Designing a nanobody against a DUF2442 domain-containing protein

The starting design is a 123-residue nanobody whose three CDR loops all reach its target, a DUF2442 domain-containing protein from Gammaproteobacteria. All structures, and all gains, losses and ties in binding, are computed rather than measured.

Target: MNTPIDLKLDGKTVARITACSYETPWATGKVEFEDQSLFKKLIAVTSMSSFDLEMDELGLEDDEEERIWNSKLGELGISWDDLKLDHDGRWAISPADSDSQPIFSPRFYESGFMDWRQ

Starting design: QVQLQESGGGLVQAGGSLRLSCAASERIFIRSNLGWFRQAPGREREFLAQISTGGVLTYYAESVKDRTTISRDNAKNTVYLEMNNLNADDTGIYFCAAERPDYYSDPRDYRYWGQGTQVTVSS

Co-folded model of the target and the binder:
Amino acid sequence: MNTPIDLKLDGKTVARITACSYETPWATGKVEFEDQSLFKKLIAVTSMSSFDLEMDELGLEDDEEERIWNSKLGELGISWDDLKLDHDGRWAISPADSDSQPIFSPRFYESGFMDWRQ
Amino acid sequence: QVQLQESGGGLVQAGGSLRLSCAASERIFIRSNLGWFRQAPGREREFLAQISTGGVLTYYAESVKDRTTISRDNAKNTVYLEMNNLNADDTGIYFCAAERPDYYSDPRDYRYWGQGTQVTVSS
């Protein structure tokens, strides 16, 4: 896949991807956002998956689980609406001189990398 | 703790239809692809359908795709399975499952499971 690649959210370029590699079923790339606030938000959304695993191991009652989960969102500075940022159908990549291709399950890391499924 | 709960099972006549519901906790529902599986006596758990986060992608097992519909209602945190033209081979326990699986038809890739609801098809 030719780099640099445009990363699009809802049809708008939000970042560029370089240094791509693919190991089925995941692709990985170095991602560079101009809007660092958006990148930090996406990292926070990704990290909620690890937190969900930790909560499951605690065996909490439903109301306590929801309270702790909401508290974690506040700590990360994200809202319920922000959790929709990684939903399928919103993301695409556009290699140079190529049409946009949808991507799925994007995940974003503090390392400056992302992975996704094609 | 109850994170997924199926309902709508029971006795159904051959040629009839089923409509199953799965209520999910909000935190599971908003972050997961949701799938339906079934298990007949003496058989392994079989993939039926999956719907992605946001509802834009659906996948169906080839054997049932012509008579099966998966949908999700985000306001009710509920996923549905509708299946028409039932026959005796459709008898089994139907399970709702949640994850973002690497392989959507592999039950080992789903972390969260309901307890299941029995569907029995009679002639």

Numbering is sequential along each chain. CDR1 lies against the target's W69, W80 and L83 and pairs its arginines with nearby acids. CDR2 covers the target's H87–G89 loop and F104, while CDR3 reaches target L53, D56, D86 and R117. This design is the initial lead.

1. Binder T53 touches target H87 and hydrogen-bonds to D88's backbone, binder L57 rests on target F104, and binder D102's backbone bonds to target R117. Is binding better after T53Q/L57G/D102S, or not? Prediction: Not. It is far worse. The mutant has no reliable placement, and the three replacements cannot be separated here.

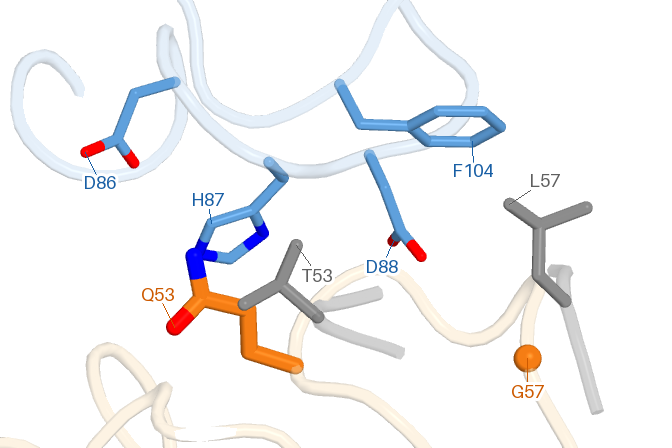
T53Q/L57G near target D86, H87, D88 and F104, with old side chains gray, new ones orange and target residues blue. Here and below, any dashes link polar atoms that lie close in one sampled model; only those that persist from model to model count as bonds in the text.

2. Binder R27 forms salt bridges with target D52, D56 and E65 and lies against W69. Binder D102 meets target R117, and binder R111 touches target L53. Does R27V/D102T/R111K improve, impair or maintain binding? Prediction: It likely impairs binding greatly. No dependable pose emerges. Losing R27's charge is a plausible cause, though not an isolated one.

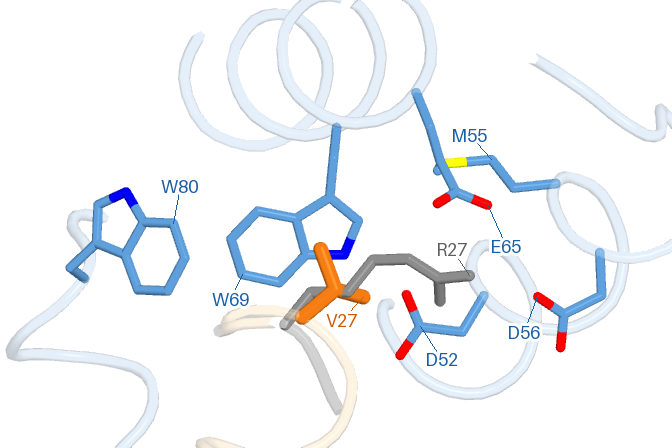
R27V, laid onto the earlier pose, with target D52, M55, D56, E65, W69 and W80.

3. Binder L57 rests on target F104. Does L57G alone lose or gain affinity relative to the current lead? Prediction: It loses affinity. G57 merely grazes target D88, so the missing hydrophobic contact probably matters. The loss is smaller than in mutant 1, suggesting that T53Q, D102S or both add harm there.

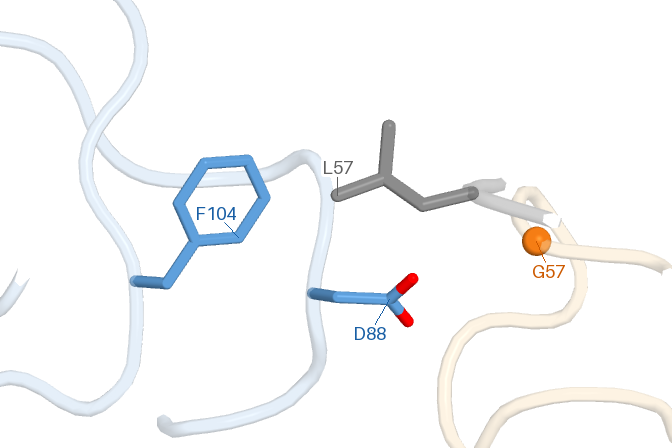
L57G with target D88 and F104.

4. Binder G54 just brushes target H87. Does G54S bring about stronger binding? Prediction: No, binding weakens sharply. The mutant cannot be placed with confidence. This CDR2 position may need glycine's small size or backbone freedom.

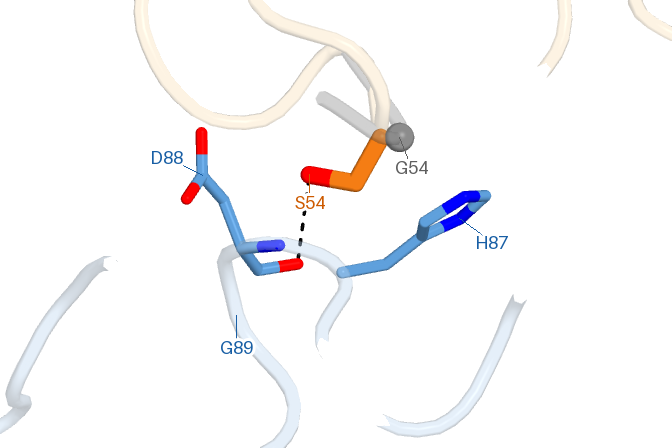
G54S with target H87, D88 and G89.

5. Binder R111 leans on target L53. True or false: R111F changes binding very little? Prediction: True. F111 lies against target D56 instead, apparently an even trade. The lead keeps arginine.

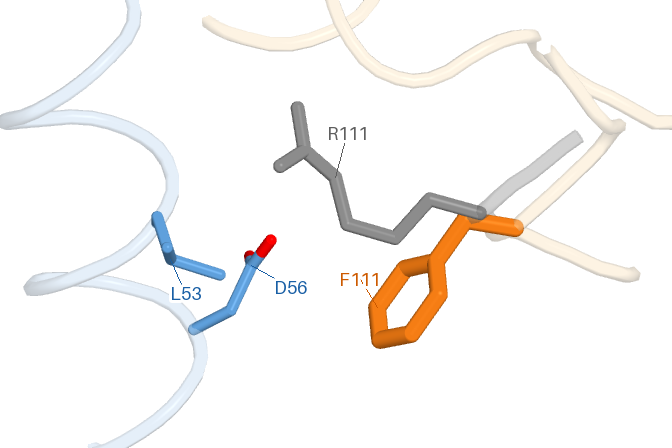
R111F with target L53 and D56.

6. Binder R31 hydrogen-bonds to target S49, pairs with D52 and touches L83. Is R31M better, worse or a tie? Prediction: Better, and it becomes the current lead. M31 nestles against target D52, W69 and L83, a largely hydrophobic setting that probably suits methionine. Binder R27 gains a salt bridge to target E66 and binder Q3 reaches target D62, while binder Y112 loses its hydrogen bond to target D56.

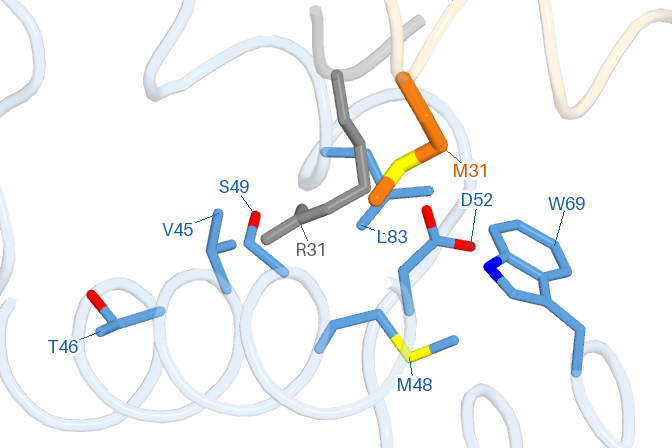
R31M with target V45, T46, M48, S49, D52, W69 and L83.

7. In the current lead, binder G54's backbone hydrogen-bonds to target D88. Is binding better after G54T, or not? Prediction: Not. It is much worse, with no trustworthy pose. As with serine, a side chain may distort the loop.

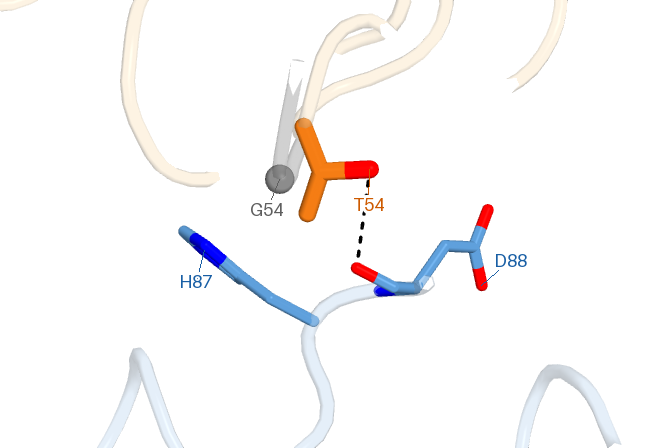
G54T with target H87 and D88.

8. Binder S32 in CDR1 and binder Y104 and S105 in CDR3 make no lasting target contact. Does S32Y/Y104P/S105G improve, impair or maintain binding? Prediction: It likely improves binding, and all three replacements join the lead. Y32 lies against target D52 and hydrogen-bonds to it, while P104 and G105 remain uninvolved, and binder Q3 leaves target D62. Tyrosine's reach may help, but so may a reshaped CDR3, so the credit stays with the group.

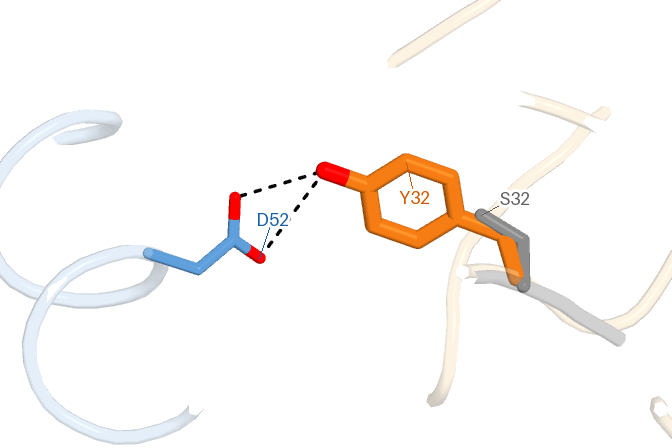
S32Y with target D52.

9. Binder R27 now pairs with target D52, E65 and E66 and lies along W69 and W80. Binder Y32 and S52 hydrogen-bond to target D52 and D88, respectively. Does R27P/Y32N/S52T lose or gain affinity? Prediction: It loses a great deal. No convincing complex forms. Proline removes R27's charge and may bend CDR1, although either other replacement could contribute.

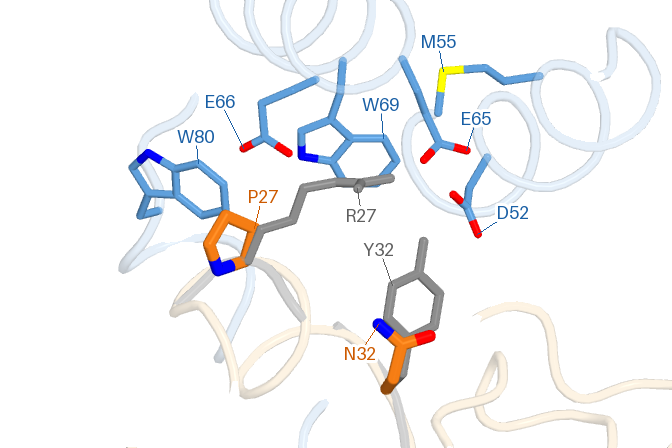
R27P/Y32N, laid onto the earlier pose, with target D52, M55, E65, E66, W69 and W80.

10. Binder T53 sits against target H87. Does T53S bring about stronger binding? Prediction: No, binding weakens. S53 still touches H87, but binder G55 loses its backbone hydrogen bond to target D88. Threonine's methyl group may help hold CDR2 in shape.

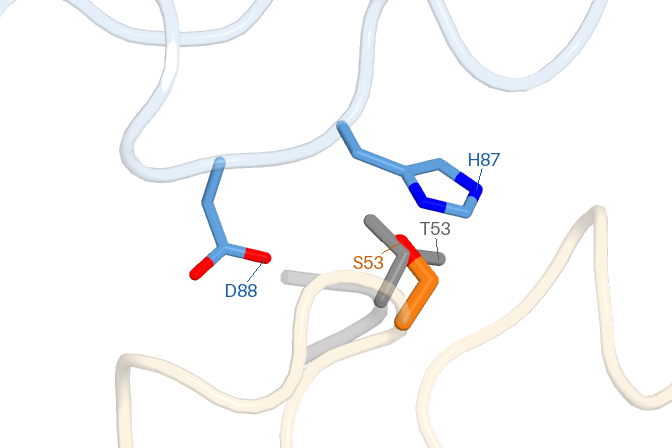
T53S with target H87 and D88.

11. Binder G54 bonds through its backbone to target D88. True or false: G54I changes binding very little? Prediction: False; binding deteriorates severely. I54 touches target H87, but the backbone hydrogen bonds from binder residues 54 through 57 to target D88 disappear. Polar and hydrophobic replacements both fare badly, suggesting that the loop's geometry depends on glycine.

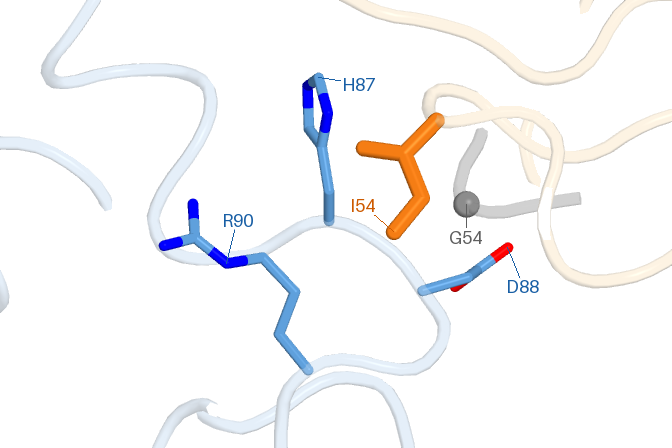
G54I with target H87, D88 and R90.

12. Binder E99, in CDR3, has no persistent target contact. Is E99I better, worse or a tie? Prediction: Better, and it is carried forward. I99 has no such contact either, so the effect seems indirect. Binder T53 gains hydrogen bonds to target D88, and binder R100 bonds to target D52's backbone. Meanwhile, binder G55, R100 and R111 lose links to target D88, D86 and D52, respectively. Removing a negative charge near an acidic surface may help.

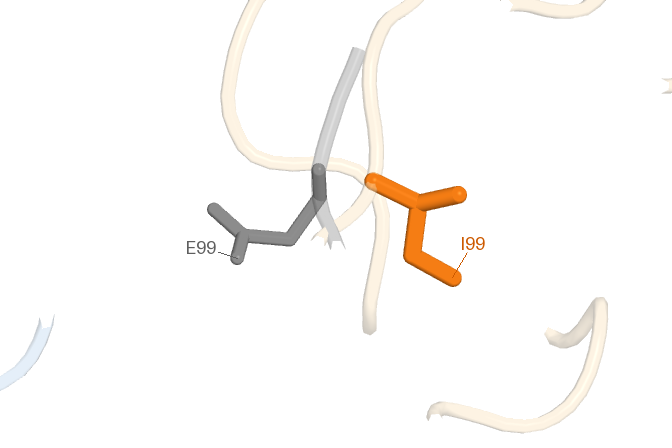
E99I, with no target residue close enough to draw.

13. Binder Y103 only skims target L53. Is binding better after Y103D, or not? Prediction: Not better; about unchanged, and the lead keeps tyrosine. D103 finds no steady partner, and binder D102 stops resting against target R117. Position 103 appears peripheral.

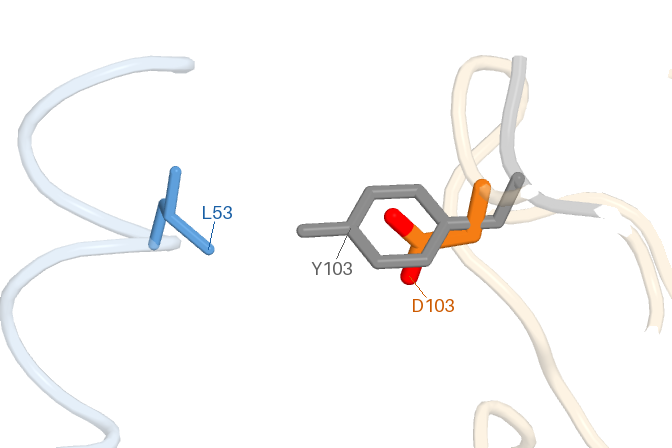
Y103D with target L53.

14. Binder R100 forms salt bridges with target D52 and D56, bonds to D52's backbone and touches L53. Does R100K improve, impair or maintain binding? Prediction: It likely impairs binding. K100 keeps the D52 salt bridge and L53 contact but loses the D56 bridge and the backbone bond. Lysine's single amine probably cannot span the partners that arginine's broad guanidinium reaches.

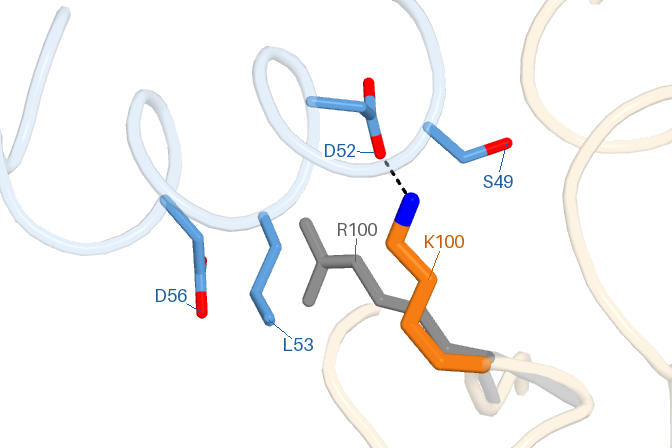
R100K with target S49, D52, L53 and D56.

15. Binder Y32 both presses against and hydrogen-bonds to target D52. Does Y32W lose or gain affinity? Prediction: It loses affinity heavily. W32 bonds to D52 but no longer lies against it. Binder R100 loses its bond to that residue's backbone, and binder D102 loses contacts with target S105 and R117. The larger ring may displace CDR3.

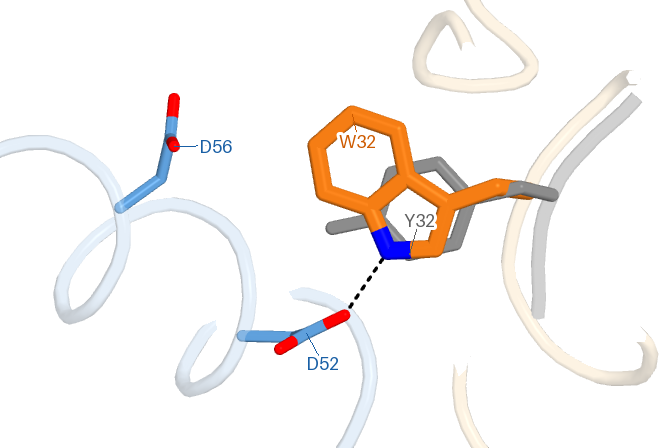
Y32W with target D52 and D56.

The best design overall is mutant 12, carrying R31M/S32Y/E99I/Y104P/S105G. It is predicted to bind far better than the start, with a confidently modelled interface.

Final design: QVQLQESGGGLVQAGGSLRLSCAASERIFIMYNLGWFRQAPGREREFLAQISTGGVLTYYAESVKDRTTISRDNAKNTVYLEMNNLNADDTGIYFCAAIRPDYPGDPRDYRYWGQGTQVTVSS

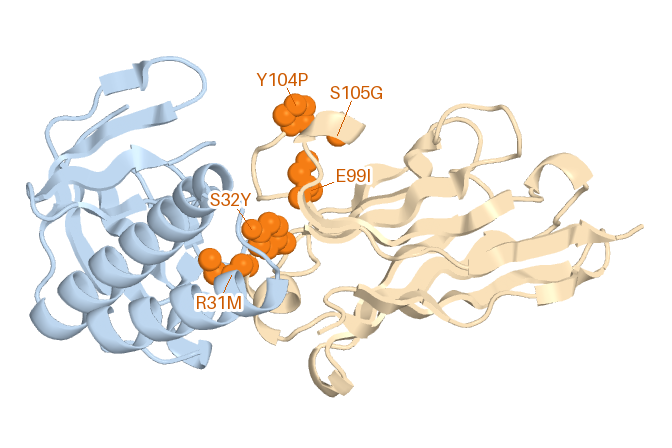
The final complex, with the target pale blue, the binder pale orange and side chains that differ from the start as orange spheres.

The predictions favor a binder that meets this target's acidic helices with arginines at 27 and 100, and its hydrophobic residues with I30, M31 and L57. They favor tyrosine over tryptophan at binder position 32, accompanied here by P104 and G105, and isoleucine over glutamate at 99. In CDR2, T53 and especially G54 appear to shape the loop around target D88. Binder positions 103 and 111 each tolerate the one replacement tried alone. The predictions argue against adding a side chain at 54, trimming 53 or 57, using lysine at 100 and, less certainly, removing the charge at 27.